Our target is a transcriptional regulator of the ArsR family, from Desulfosporinus. What we have here may be just one domain of it.

Target sequence: MEEQIISMKSDFFKALAHPTRVRILERLAKNNEEVCVCELIEDLGVEQSNLSQHLSILRKQQIITSTKVGLRVMYRIKYPEVLTILENVQKILAQQFREGEAMMRHLAER

The site combines helices, strands and loops. Its helical part includes V37, C38, I41, Q48, S49, S52, S56 and R59. The strands contribute S66, K68, R72, V73 and Y75, and the loops add C36, E47, G70 and L71.

We begin with a minibinder of 92 residues: MSEEEKEKLKTEFFKVHDEFYHLMKELGAMDSALAYALHLVRAFVQDGIELTDEDLEEFKEYASEAVERGGGNERAKELADRLVEILKKLMS

Structure prediction before any mutation:
């Protein structure tokens, strides 16, 4: 049980570990609404087959879910906790940047 | 149909789908209806998103119309026909 959950956590993070997939999630997070694949292609500037592969990876890990409306496939983030993960990563990066700026400023002030 | 045959069909589907998509863009024949339909049929094969008989018929219509817009390109017609053939086998 514990080792299985560790592996599931690892697989979850692997699903997040790609720039295109982070961009997909950030676009989906923007309005907390379902987004059509054509909007994702337009907004992200990615090729359709490439986008489809990334959406499949995220869907298999249940990070996003889909709804079919006619011929349109709509995507959304399945769990709001994914948004919290993205926000926390953002906060960590922002803190790292501020610490780096402070160090560079210190060095420049001799 | 065996899992091996199914996997071979899926592999061929993705190859044919990619070629058809790029050819239709190159010919200036891609429109919104075809783009939606191409994504839906790919999502069916890749992720198991439902594809009904009505969806398949609409895909056939949009693909046929797009081939005509592209000047009746022989390769585009072959690719579209092969996509439909594979989809029918995977849907059964």

Its second helix lies across the site, with help from the first and third. We make one change at a time to the best design so far, which we'll call the template. All the structures and effects you'll meet come from a structural model, so they are plausible predictions that no experiment has checked.

The first design changes I to F at position 49, and the predicted effect is neutral. In this binder loop, isoleucine rests against the target's R59. Phenylalanine keeps that contact and also reaches S66 and V73, but covering more surface brings no evident gain. The template keeps isoleucine.

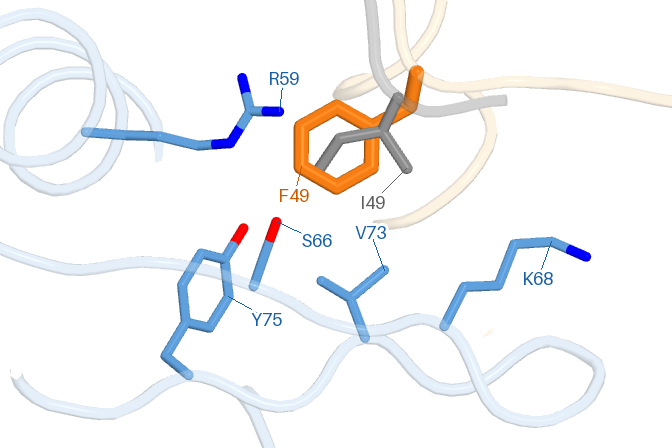
I to F at position 49, with the old side chain in gray, the new one in orange, and target residues R59, S66, K68, V73 and Y75 in blue. These views use one predicted model apiece and draw its polar contacts as dashes; the text follows the consensus of the predictions, so the two can differ.

Next comes A to E at position 33, and predicted affinity rises. Neither residue at this spot in the second helix makes a steady contact with the target. The binder's nearby Y36 does gain a hydrogen bond to the target's R72, so the benefit may be indirect, though its cause is uncertain. This becomes the template.

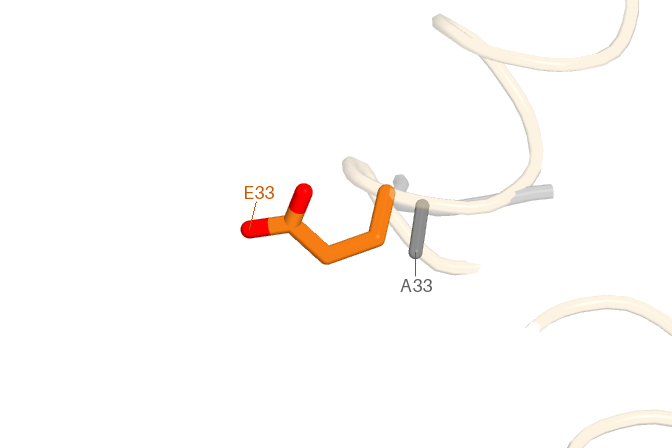
A to E at position 33, with no target residue near enough to be drawn.

Next door, S to N at position 32 leaves predicted affinity about level. Neither side chain touches the target consistently. The bond from the binder's Y36 to the target's R72 disappears at no apparent cost, which cautions us against giving it much credit. We keep serine.

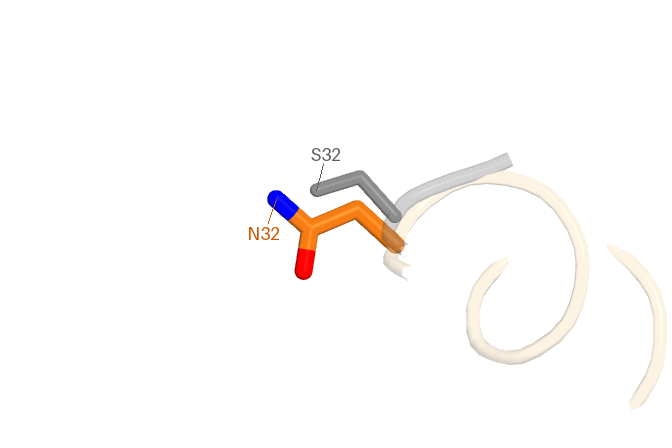
S to N at position 32, with no target residue near enough to be drawn.

Now take Y to F at position 36, which is predicted to be neutral. The tyrosine, also in the second helix, lies against the target's C36, C38, L71 and R72. Removing its hydroxyl gives up the hydrogen bond to R72, and the contact with C36 goes too. The hydroxyl seems dispensable, and the template is unchanged.

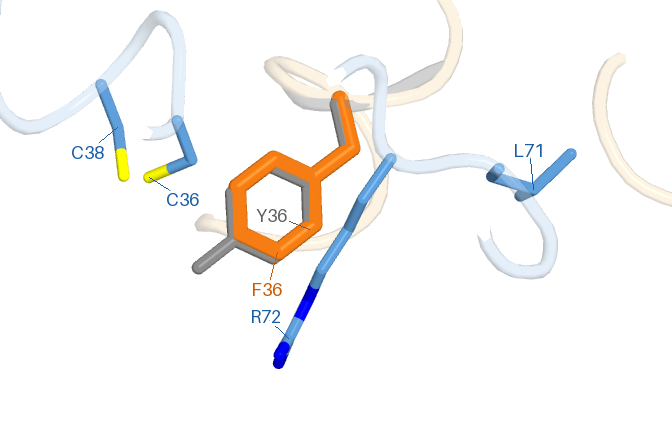
Y to F at position 36, beside target residues C36, C38, L71 and R72.

With Y to D at position 36, the binder is more likely to bind, by the model. Aspartate gives up the ring's contact with target L71 and the hydrogen bond to R72. It still touches C36, C38 and R72, and now hydrogen-bonds to the backbone of C38. A short carboxylate is a natural partner for an exposed backbone NH.

Its neighbors engage as well: binder S32 meets target C38, binder A37 meets target L71, and binder A35 makes a backbone hydrogen bond with target Q48. Losing the ring probably lets the helix settle closer. We carry aspartate forward.

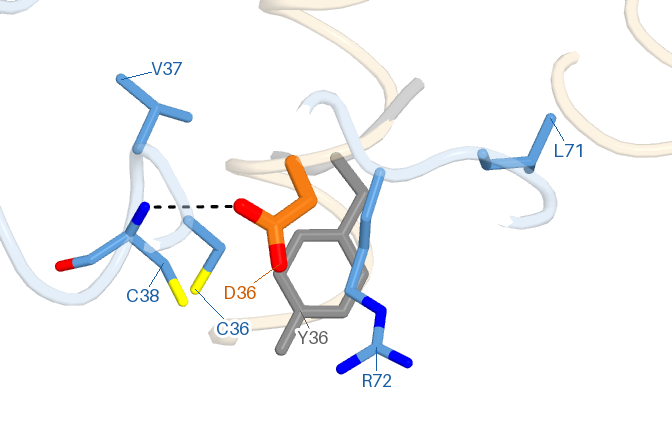
Y to D at position 36, beside target residues C36, V37, C38, L71 and R72.

In the third helix, F to H at position 59 makes little predicted difference. Both rings only graze the target's L71, which may be why a more polar one is tolerated, even though binder A37 loses its touch on L71. Phenylalanine stays.

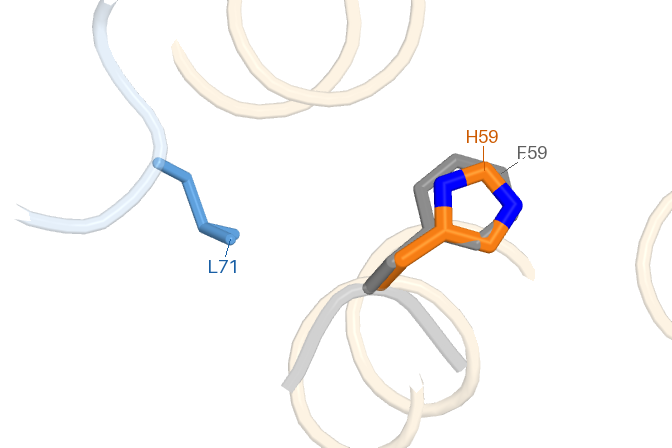
F to H at position 59, near the target's L71.

Over in the first helix, Y to K at position 21 is expected to hurt. Tyrosine leans on the target's Q48. Lysine does too, adding a salt bridge with E47 and a hydrogen bond to S49, while binder D18 also bonds to S49. But binder H22 loses its hydrogen bond to target E47, and binder R42 comes away from target S49. The new, exposed polar contacts apparently don't repay what they displace, so we keep tyrosine.

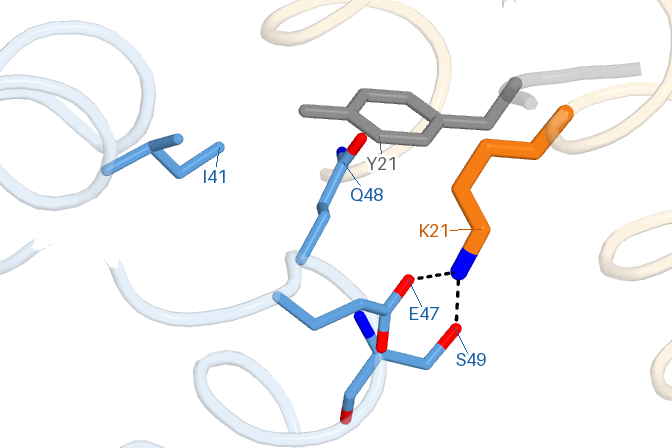
Y to K at position 21, with target residues I41, E47, Q48 and S49.

When we change A to D at position 37, predicted affinity falls sharply. This alanine in the second helix sits against the target's L71. With aspartate, the model cannot place the binder with any confidence, so we have no new contacts to read. A likely reason is that a larger, charged group is being pushed against a leucine. Alanine remains.

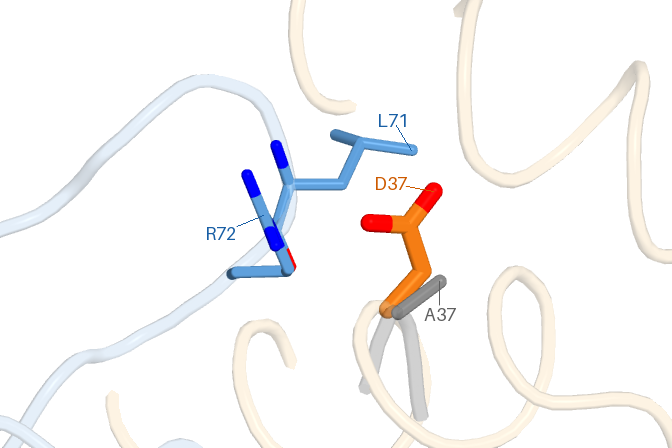
A to D at position 37, laid onto the template's pose, with target residues L71 and R72.

For D to E at position 18, the model predicts essentially no change. Aspartate in the first helix only brushes the target's S49, and the longer glutamate reaches it with a hydrogen bond. Such a bond has to compete with water, so it may be worth little. The template stands.

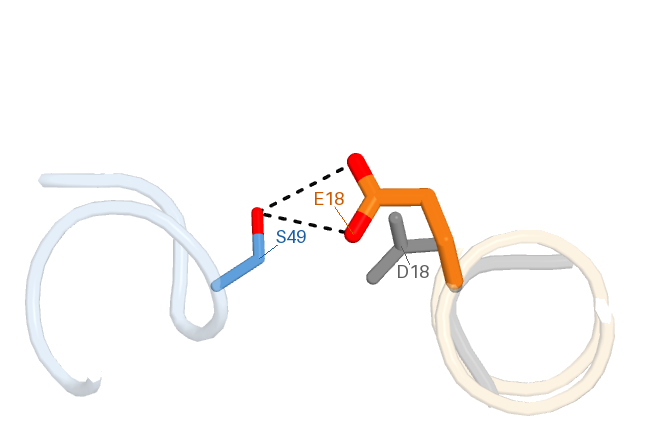
D to E at position 18, near the target's S49.

Back in the aromatic spot on that helix, Y to F at position 21 has a neutral predicted effect. The ring still rests on the target's Q48, though binder A35 loses its backbone bond to that residue. Set beside the lysine result, this suggests that the ring matters more than its hydroxyl. We stay with tyrosine.

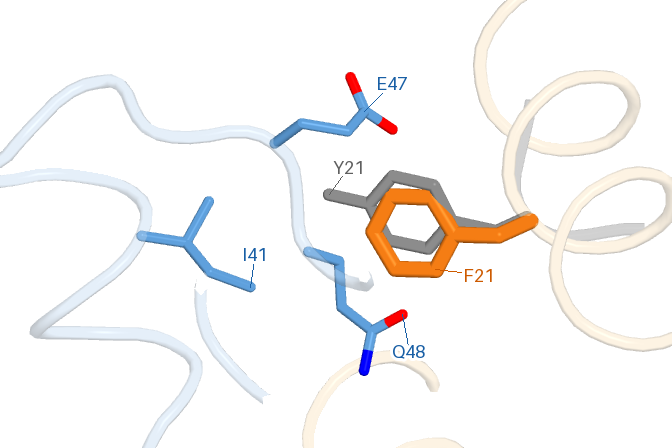
Y to F at position 21, with target residues I41, E47 and Q48.

The change of A to M at position 35 is predicted to be beneficial. Alanine, in the second helix, offered a backbone hydrogen bond with the target's Q48. Methionine trades that for packing against C38 and I41. Its flexible, nonpolar side chain seems well suited to a hydrophobic patch that alanine is too short to reach. This is our new template.

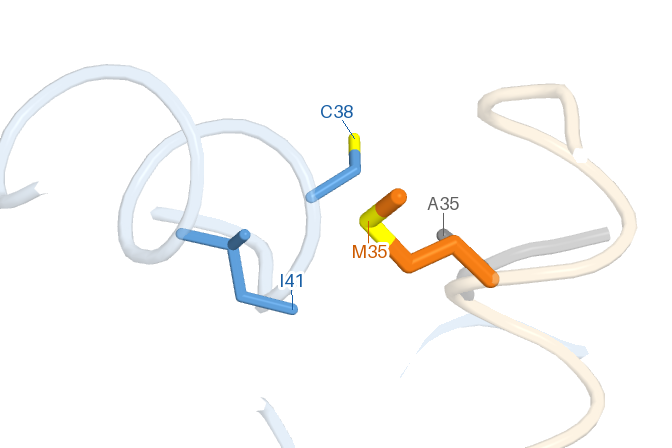
A to M at position 35, with target residues C38 and I41.

With H to F at position 17, the predicted effect is negative. Histidine in the first helix hardly reaches the target's Q48, while phenylalanine presses against it. Meanwhile binder D36 loses a hydrogen bond that it makes in the current template, to the backbone of target V37. The new packing may shift the binder at the expense of a better contact. We keep histidine.

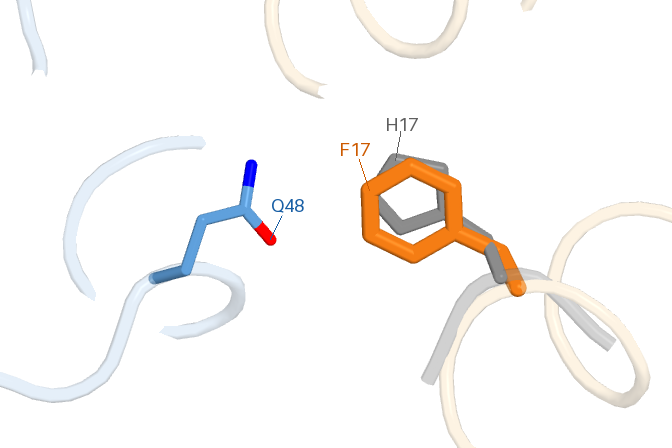
H to F at position 17, near the target's Q48.

Now D to F at position 36, and predicted affinity falls. The ring touches the target's C38, L71 and R72, but cannot replace aspartate's hydrogen bonds to the backbone of V37 and C38. Binder S32 and A37 also lose their contacts. Phenylalanine matched tyrosine earlier, and now both rings have fared worse than aspartate, which supports the idea of a close, polar fit. Aspartate stays.

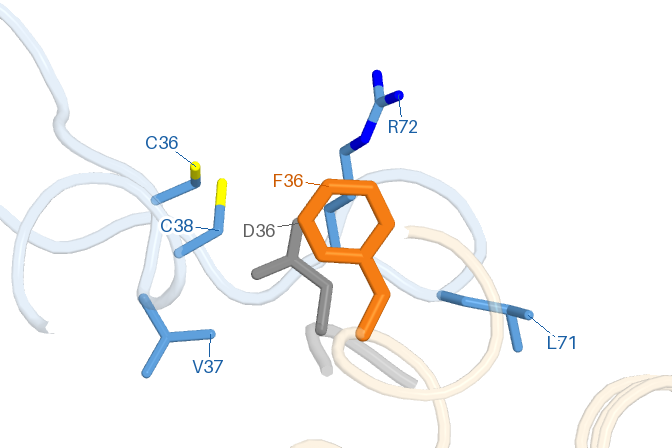
D to F at position 36, beside target residues C36, V37, C38, L71 and R72.

Changing D to Y at position 55 is predicted to be strongly deleterious. From the third helix, aspartate forms a salt bridge with the target's K68 and touches L71. Tyrosine lies against K68, G70 and L71, and binder I49 also reaches K68, but the charge pair is gone. Packing appears to be a poor substitute, and the added bulk may contribute too. The template keeps aspartate.

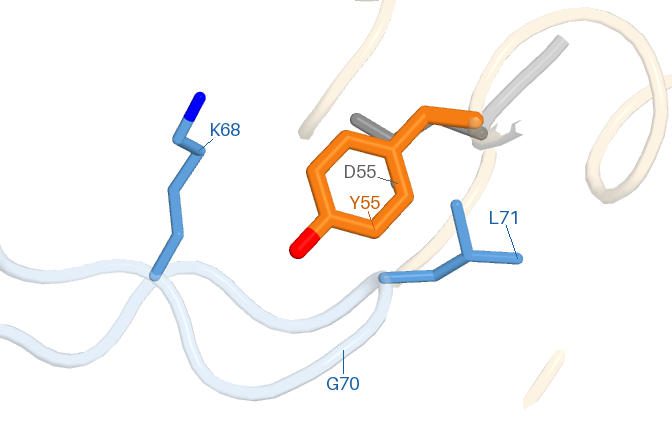
D to Y at position 55, with target residues K68, G70 and L71.

After L to Q at position 40, the model finds the binder less likely to bind. Leucine in the second helix nestles against the target's K68, L71 and V73. Glutamine keeps L71 and V73 but loses K68, and binder D55 slips off L71. A polar amide is probably costly to bury between these nonpolar side chains. Leucine remains.

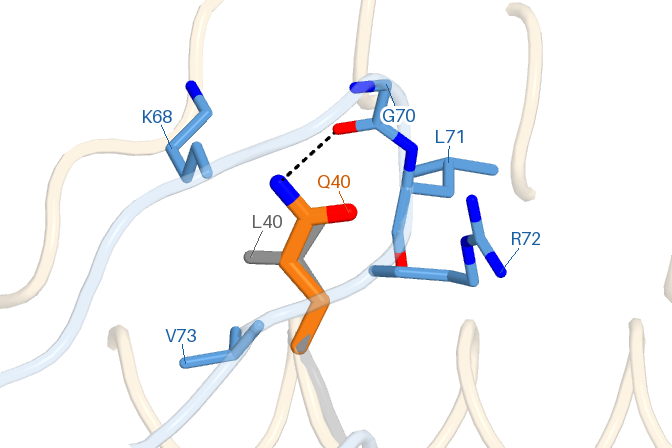
L to Q at position 40, with target residues K68, G70, L71, R72 and V73.

Then M to F at position 35, which is expected to hurt. Like methionine, the ring contacts the target's C38 and I41, and it adds V37 and Q48. Yet binder S32 leaves target C38, and binder D36 loses both its contact with target C36 and its bond to the V37 backbone. The rigid ring seems to crowd its neighbors out of place, so we keep methionine.

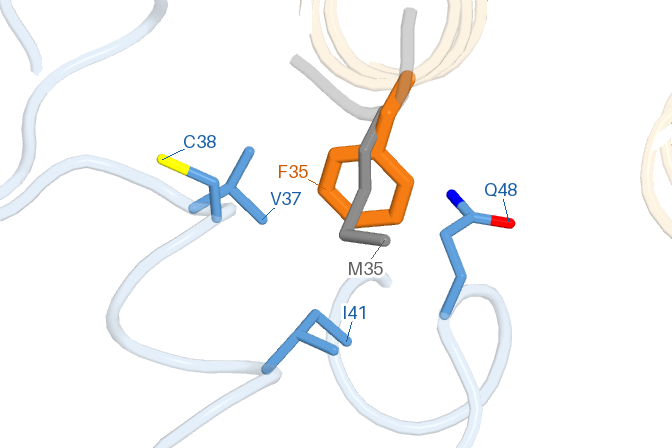
M to F at position 35, with target residues V37, C38, I41 and Q48.

For M to D at position 35, predicted affinity drops. The packing on the target's C38 and I41 is lost, leaving a backbone hydrogen bond with Q48, much as alanine had. A short, charged side chain is presumably no way to cover that patch. Methionine stays.

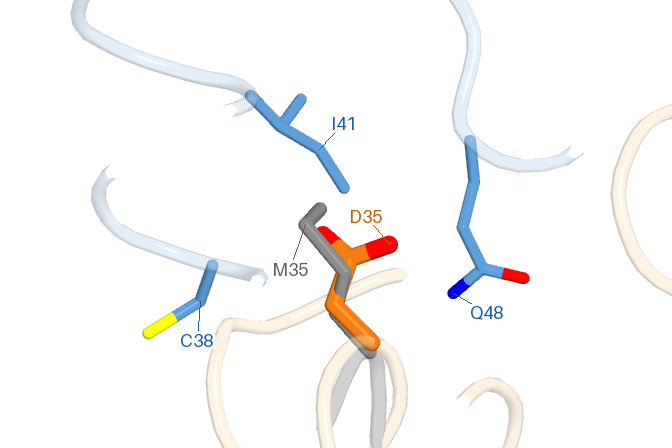
M to D at position 35, with target residues C38, I41 and Q48.

The change of L to G at position 40 comes out neutral in the prediction. Glycine loses the target's K68 and scarcely reaches L71 and V73. Binder F59 now packs against L71, perhaps compensating, while binder D36 loses its bond to the target's V37 backbone. The contacts don't fully explain this tolerance, but it suggests that glutamine's trouble was adding a polar group more than losing leucine. We keep the template.

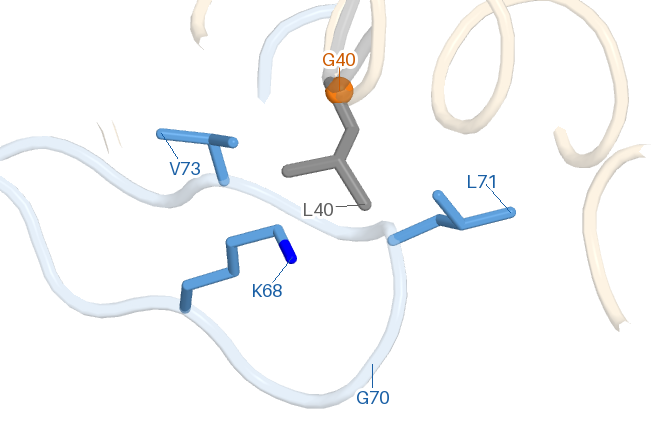
L to G at position 40, with target residues K68, G70, L71 and V73.

So the best design carries A to E at position 33, A to M at position 35 and Y to D at position 36. It is predicted to be far more likely to bind than the starting design, and its modelled interface is confident.

Final sequence: MSEEEKEKLKTEFFKVHDEFYHLMKELGAMDSELMDALHLVRAFVQDGIELTDEDLEEFKEYASEAVERGGGNERAKELADRLVEILKKLMS

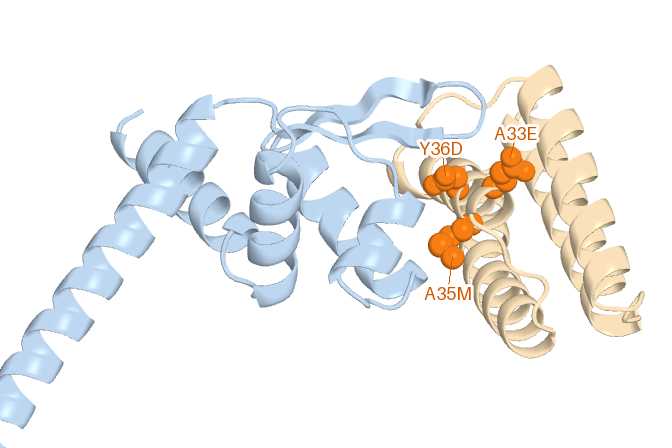
The whole final complex, with the target in pale blue, the binder in pale orange, and the side chains that differ from the start as orange spheres.

What does this target want? The predictions favor a second helix that sits close to the target's C36, V37 and C38. That means aspartate at binder position 36 to bond with the backbone, flexible and nonpolar methionine at 35 to cover target C38 and I41, and a small residue like alanine at 37 against target L71. Glutamate at binder position 33 is favored too, for unclear reasons.

Further out, the model prefers an acid at binder position 55 to pair with target K68, and an aromatic ring at 21 against target Q48. Binder H39 bonds to target S52 and Y75, and binder D47 to target S56, but neither was varied, so their worth is untested.

The predictions argue against rings at binder positions 35, 36 and 55, and against phenylalanine at 17, lysine at 21, aspartate at 35 or 37, and glutamine at 40. Extra contacts alone often bring no predicted gain here, so ask of each change whether it suits the chemistry it faces and lets its neighbors keep their hold.